Interviewer: A lysine on a loop sits amid the site on our target, a DUF3781 domain-containing protein from Bacillota. The binder is a nanobody.

The target sequence is MSKQSVILELIRTHICYTPRVFQRINKKLAVNLSEVEIKDLVNHILIQPDEIKRCGKNYYIRSRKARIELTVNAGNYRLITASKYTEVDGF

The starting nanobody is QLQLVESGGGLVQAGGSMRLSCAASGTILLYLMGWHRQAPGKQRELVAKIGLFDAEYDDSVKGRFTISRDNTKNTVYLQMNSLKVEDTAVYYCAAERLIPGSPTYWGQGTQVTVSS

Predicted complex (target, then binder):
Amino acid sequence: MSKQSVILELIRTHICYTPRVFQRINKKLAVNLSEVEIKDLVNHILIQPDEIKRCGKNYYIRSRKARIELTVNAGNYRLITASKYTEVDGF
Amino acid sequence: QLQLVESGGGLVQAGGSMRLSCAASGTILLYLMGWHRQAPGKQRELVAKIGLFDAEYDDSVKGRFTISRDNTKNTVYLQMNSLKVEDTAVYYCAAERLIPGSPTYWGQGTQVTVSS
Repeated sequence: MSKQSVILELIRTHICYTPRVFQRINKKLAVNLSEVEIKDLVNHILIQPDEIKRCGKNYYIRSRKARIELTVNAGNYRLITASKYTEVDGF
Repeated sequence: QLQLVESGGGLVQAGGSMRLSCAASGTILLYLMGWHRQAPGKQRELVAKIGLFDAEYDDSVKGRFTISRDNTKNTVYLQMNSLKVEDTAVYYCAAERLIPGSPTYWGQGTQVTVSS
């Protein structure tokens, strides 16, 4: 298994949510999703993301199809936020 | 299984406008939605696509066509302005889940014919 495949599996199996994160995500994405819909969206992204990066204490997981970047704490796997993701990321 | 039904196609003179609609059988919220077209003897090509918040357009239609979605009505629209004869094609609504490798669901298509 690649390093990214191992990291992705750890994120998928351990990701967790605080009640406050759902309101934060709706605000950041300018949407009005239920808790179940947000979890479903996150699960969709985590099936096969385009990129996973570690920066400091967080993983940043990107989906070009959804145009979303997830921020997950690498120590405890809490979903911190979801943000709109611009297609030109670096280059 | 999501079902898609297009409507709004027909005959229009060059320079005219037309609006296509695509009604979905269920929620489109977590789908990438799009319009493709196929002219006679040509491959089906992407015209426009729209995700949760962003749209992208083929260069040949940019500035003339606008895709939009209404998640409460589970409907996607394509507003086509300044139509050209080369826009003549069967237009297909498409939907894919926001997962890479998911299958594409297609509508039956609606004919758009632009006369000079």

How are its variants judged?

Designer: Each trial is compared with the incumbent, the best design so far. All structures and outcomes come from computation, not experiment.

Interviewer: Do the binder substitutions L29->I in CDR1 and I99->M in CDR3 weaken or strengthen its grip?

Designer: Neither, the predicted grip is essentially unchanged. I29 keeps the contact with target E37 and adds L33, while M99 keeps target H44 and K65 but loses I47. The starting design stays.

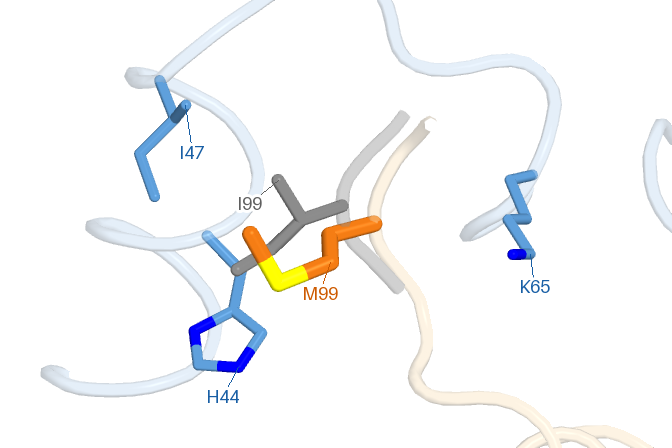
I99->M beside target H44, I47 and K65, with the old side chain gray, the new orange and target residues blue. Each close-up shows one of several predicted models, with close polar atoms joined by dashes; the description keeps to bonds found in a majority of the models.

Interviewer: Does D54->R in CDR2 damage the interface?

Designer: No, binding is expected to hold. A salt bridge with target R67 gives way to two neighboring positive charges, so that bridge seems dispensable. The incumbent keeps D54.

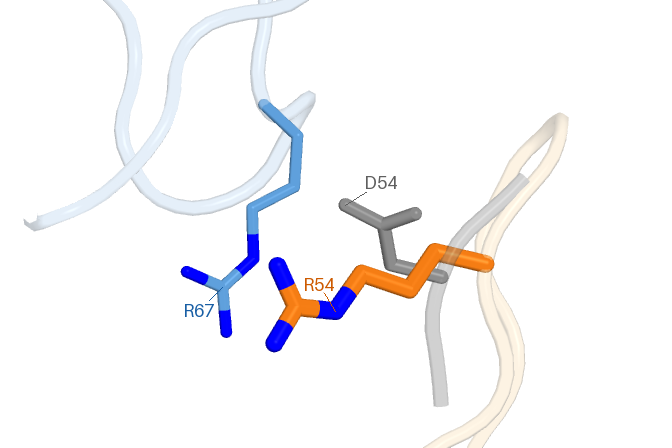
D54->R beside target R67.

Interviewer: Would R97->Y in CDR3 strengthen the grip?

Designer: No, it weakens the predicted grip. R97 hydrogen-bonds to target K65 through its backbone. The tyrosine variant cannot be placed reliably, so contacts cannot explain the loss.

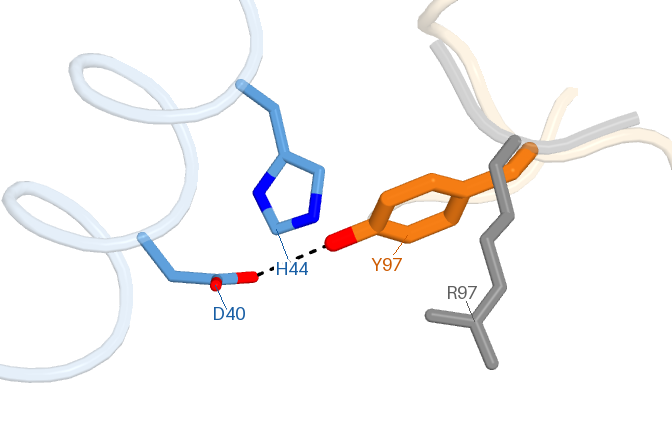
R97->Y near target D40 and H44.

Interviewer: Does L98->F, next along CDR3, weaken or strengthen binding?

Designer: It greatly strengthens predicted binding and becomes the incumbent. Leucine touches target K65 and A66; phenylalanine also reaches helical L41 and H44, probably filling the space between loop and helix. Elsewhere, the binder gains contacts with target G90 and F91, and its R97 trades the K65 bond for contact with H44.

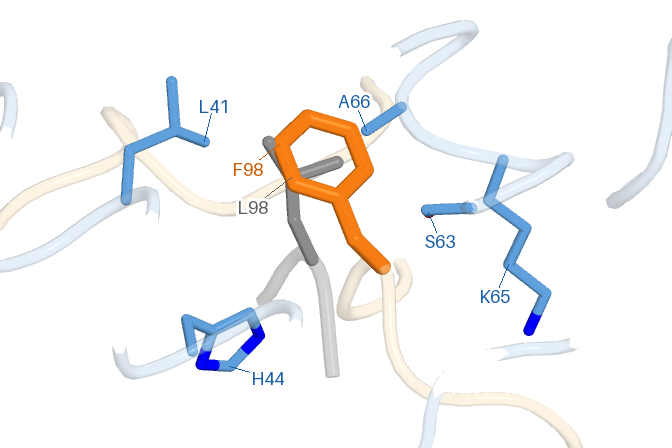
L98->F among target L41, H44, K65 and A66.

Interviewer: Does A95->M in CDR3 harm the interface?

Designer: Yes, binding is predicted to suffer. Either residue only grazes target F91, and binder L32 and L46 lose their contacts with target G90 and F91. The longer side chain may disturb its neighbors.

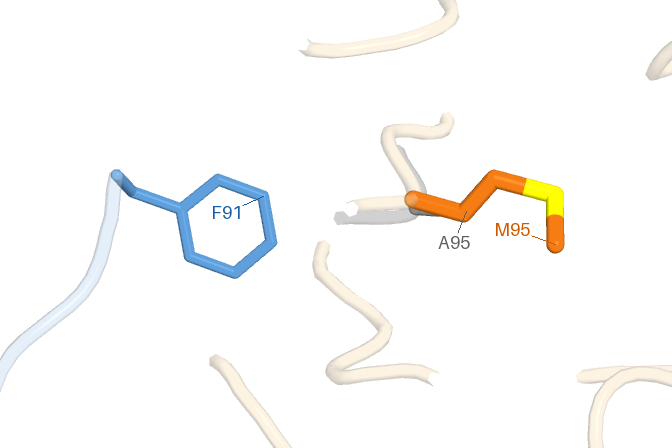
A95->M beside target F91.

Interviewer: Would I99->L tighten the hold?

Designer: No, modelled binding stays roughly where it is, and I99 remains. Leucine preserves contacts with target H44, I47 and K65, which apparently suffices, although it loses Q48 and binder F98 slips off the helix.

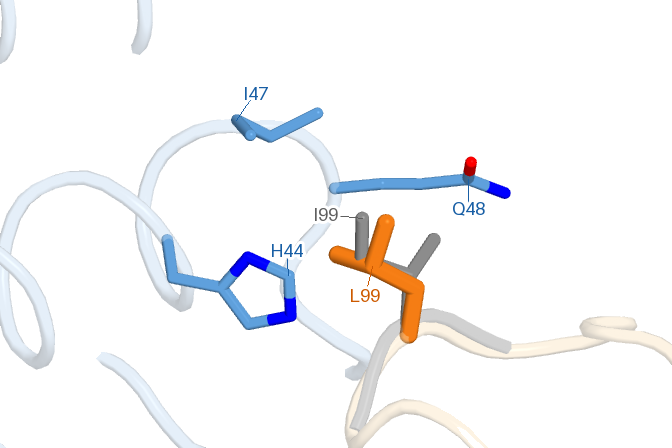
I99->L against target H44, I47 and Q48.

Interviewer: Which way does G51->N in CDR2 move the grip?

Designer: It strengthens the computed grip and is carried forward. Glycine has no stable contact, whereas asparagine hydrogen-bonds to the backbone of target K65 and A66 and rests against A66 and F91. Its short amide seems well suited to that loop's backbone, outweighing contacts lost elsewhere with target G90 and F91.

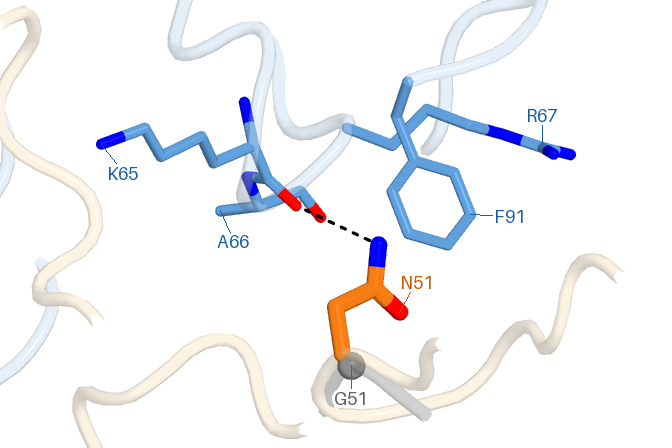
G51->N near target K65, A66, R67 and F91.

Interviewer: Does R97->Q damage the interface?

Designer: No, predicted binding holds. Glutamine, like arginine, lies against target H44 and bonds to K65 through its backbone, so the positive charge looks unnecessary. The incumbent is unchanged.

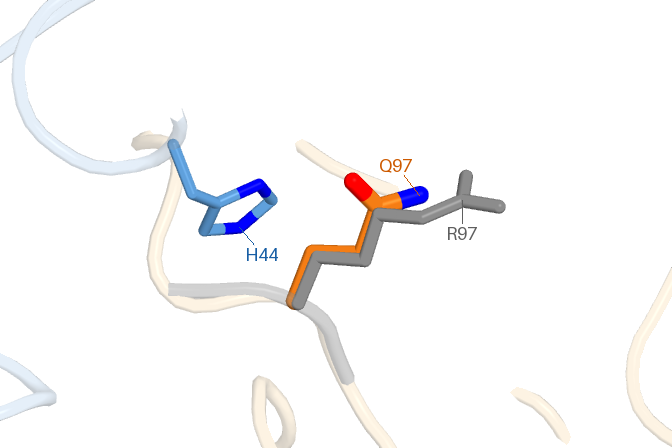
R97->Q beside target H44.

Interviewer: Would F53->Y in CDR2, together with R97->Q, strengthen the grip?

Designer: Yes, predicted binding improves, and both join the incumbent. Tyrosine gives up target L29 and I68 but keeps R67 and K84, and its hydroxyl bonds to the R67 backbone. Q97 retains arginine's contacts and is neutral alone, which points to tyrosine as the likely source of the gain.

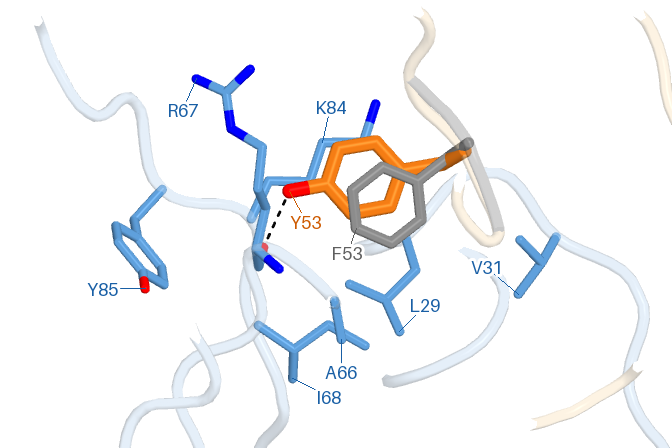
F53->Y among target L29, R67, I68 and K84.

Interviewer: Do N51->I and Y53->R weaken or strengthen the hold?

Designer: They weaken the predicted hold severely, and no dependable binding position emerges. The amide and hydroxyl that bond to the target backbone from K65 to R67 are both gone, a plausible cause, though neither substitution can be blamed alone.

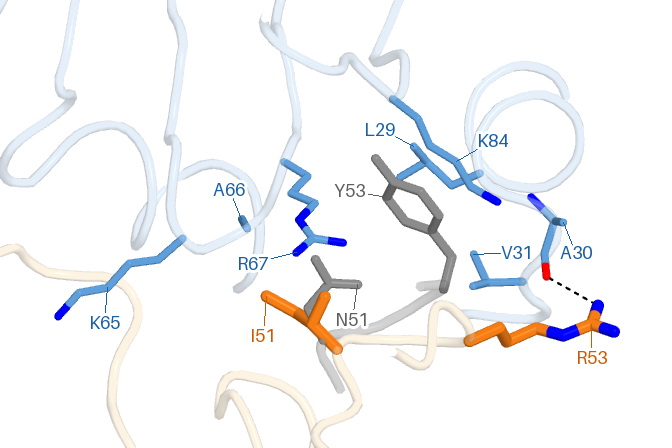
N51->I and Y53->R near target K65, A66, R67 and K84.

Interviewer: Is L30->N in CDR1 harmful to the interface?

Designer: No, binding is expected to hold. Leucine touches target L41 and H44; asparagine keeps H44 and exchanges L41 for a hydrogen bond to D40. It looks like an even trade, and L30 stays.

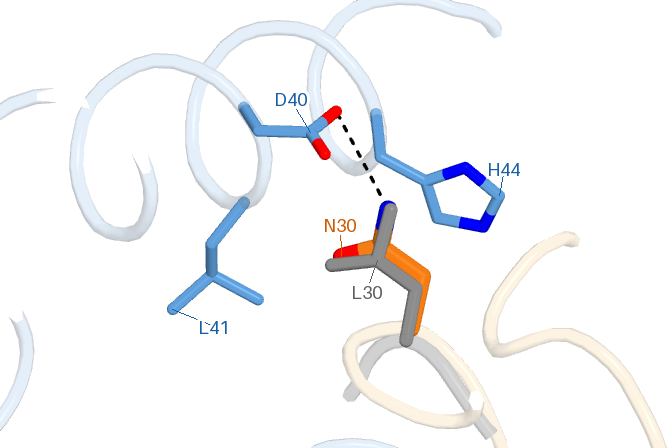
L30->N beside target D40, L41 and H44.

Interviewer: Would Y53->F with I99->S improve the grip?

Designer: No, the modelled grip is far weaker. Phenylalanine gains hydrophobic contacts but loses the bond to target R67. Serine keeps the backbone bond to target K65 but leaves H44, I47 and Q48 uncovered. Both losses may contribute.

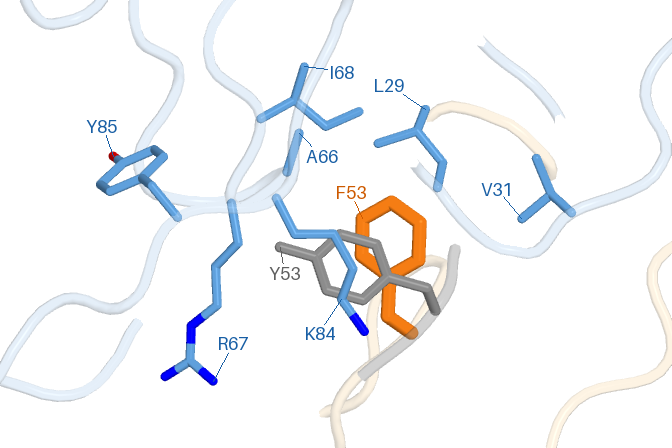
Y53->F among target L29, V31, R67, I68 and K84.

Interviewer: Does F98->N loosen or tighten binding?

Designer: It loosens predicted binding sharply. The variant has no trustworthy placement, but a small polar amide presumably cannot replace a ring spanning target L41, H44, K65 and A66.

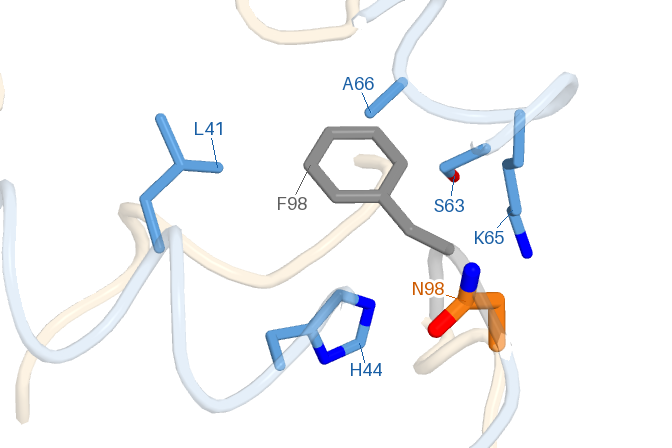
F98->N among target L41, H44, K65 and A66.

Interviewer: Do Y53->L and A55->T, both in CDR2, damage the interface?

Designer: Yes, binding is expected to suffer. Leucine contacts target L29, I68 and K84 but lacks a hydroxyl for the R67 backbone. Threonine merely brushes target R67 and F91, where alanine has no lasting contact. The missing bond may matter, but the two effects are not separated.

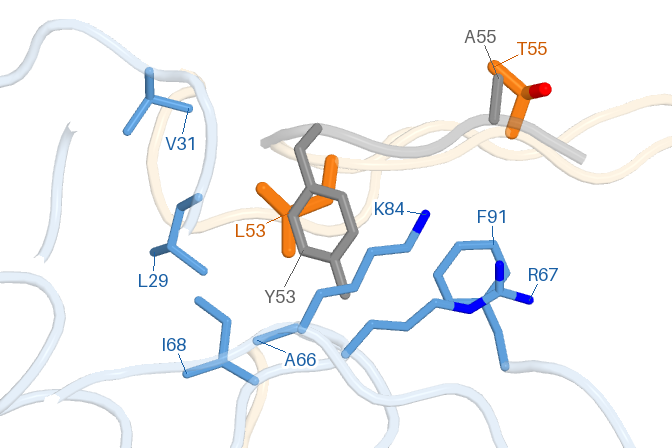
Y53->L and A55->T near target L29, R67, K84 and F91.

Interviewer: Would P100->Y in CDR3 strengthen the hold?

Designer: No, it weakens the computed hold. Tyrosine keeps proline's contacts with target Q48 and D50 and adds backbone hydrogen bonds to Q48, so the contacts do not explain the decline.

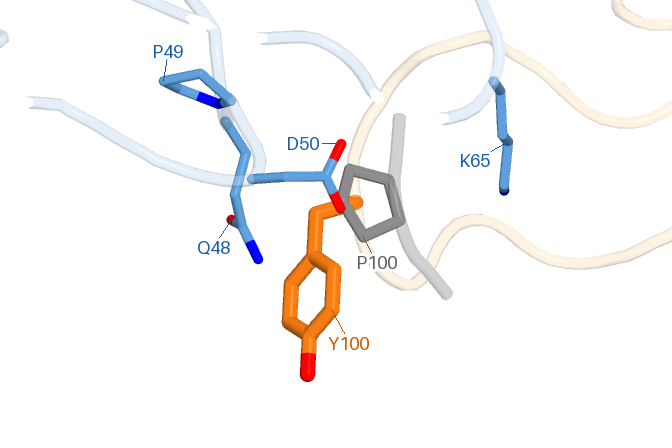
P100->Y beside target Q48, P49 and D50.

Interviewer: And does P100->Q weaken or strengthen it?

Designer: Neither, the predicted grip is about the same. Glutamine gains hydrogen bonds to target Q48 but loses D50, while binder I99 leaves target I47. These shifts may cancel, and P100 stays.

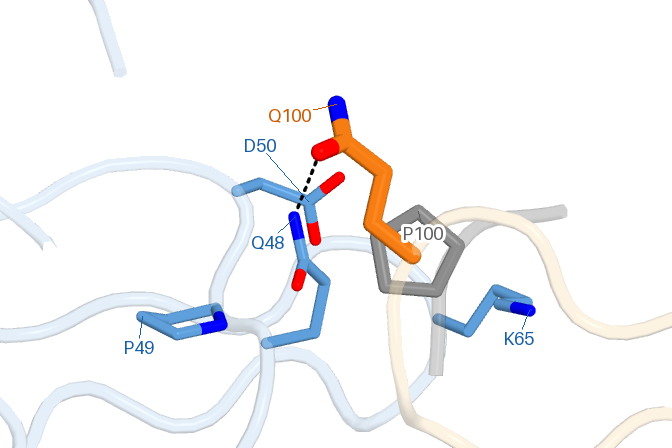
P100->Q beside target Q48, P49 and D50.

Interviewer: Does F98->G hurt the interface?

Designer: Yes, predicted binding suffers badly. The variant's position on the target is uncertain, but glycine has no side chain, so it probably leaves a gap between target L41, H44, K65 and A66.

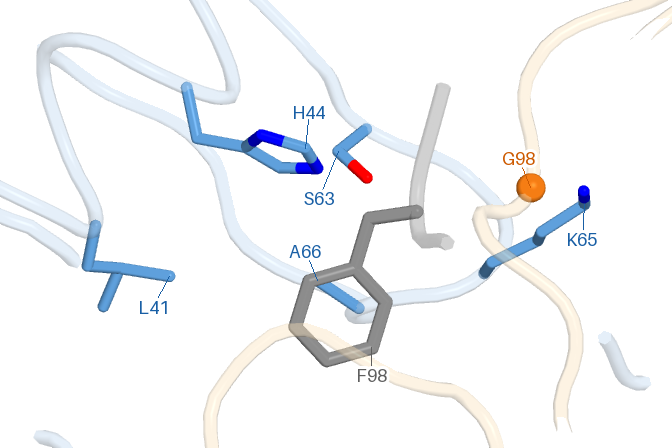
F98->G, laid onto the earlier design's pose, near target L41, H44, K65 and A66.

Interviewer: Would E96->Q with F98->N, both in CDR3, strengthen the grip?

Designer: No, the predicted grip is much weaker, with no reliable placement. The pair removes both the ring and the charge behind a salt bridge to target K65. Since F98->N alone is already very costly, the effect of E96->Q remains unknown.

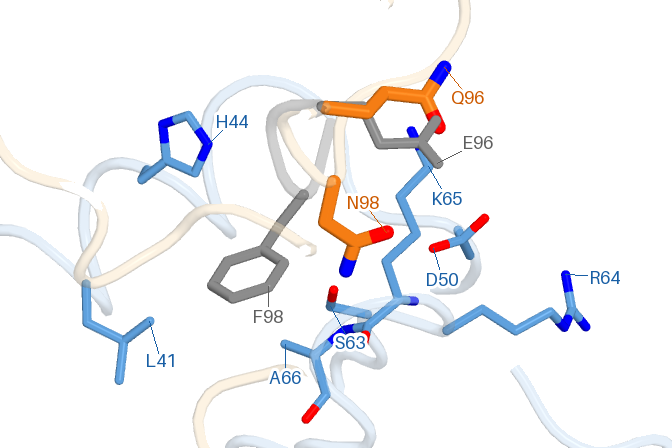
E96->Q and F98->N, laid onto the earlier design's pose, near target L41, H44, D50 and K65.

Interviewer: Which design ranks highest overall?

Designer: The one carrying G51->N, F53->Y, R97->Q and L98->F. It is predicted to bind far better than the start, and its interface is modelled with confidence.

Its sequence is QLQLVESGGGLVQAGGSMRLSCAASGTILLYLMGWHRQAPGKQRELVAKINLYDAEYDDSVKGRFTISRDNTKNTVYLQMNSLKVEDTAVYYCAAEQFIPGSPTYWGQGTQVTVSS

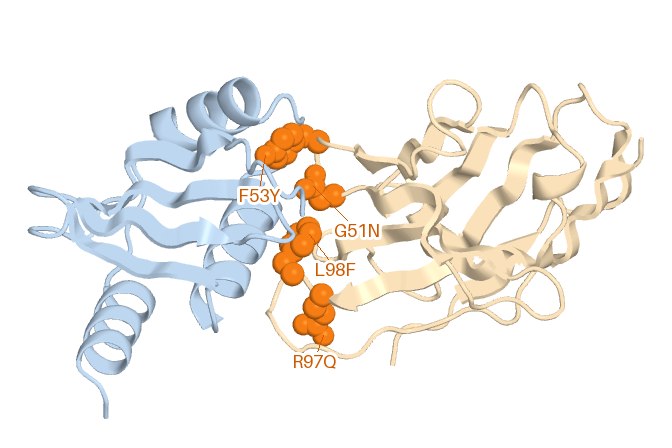
The whole final complex, with the target pale blue, the binder pale orange and side chains that differ from the start as orange spheres.

Interviewer: What does this target want from a binder?

Designer: The predictions favor an aromatic ring at binder position 98, bridging the target's helical L41 and H44 and its loop residues K65 and A66. Next door, 99 suits a sizeable hydrophobic side chain such as isoleucine, leucine or methionine. In CDR2, they favor asparagine at 51 and tyrosine at 53, whose side chains hydrogen-bond to the target backbone from K65 to R67.

Charge seems less important at binder positions 54 and 97, and 30 tolerates asparagine. Both 97 and 100 accept glutamine but fare worse with tyrosine. The predictions also argue against methionine at 95, combinations that strip the CDR2 hydrogen bonds or the packing at 99, and a small or polar residue at 98.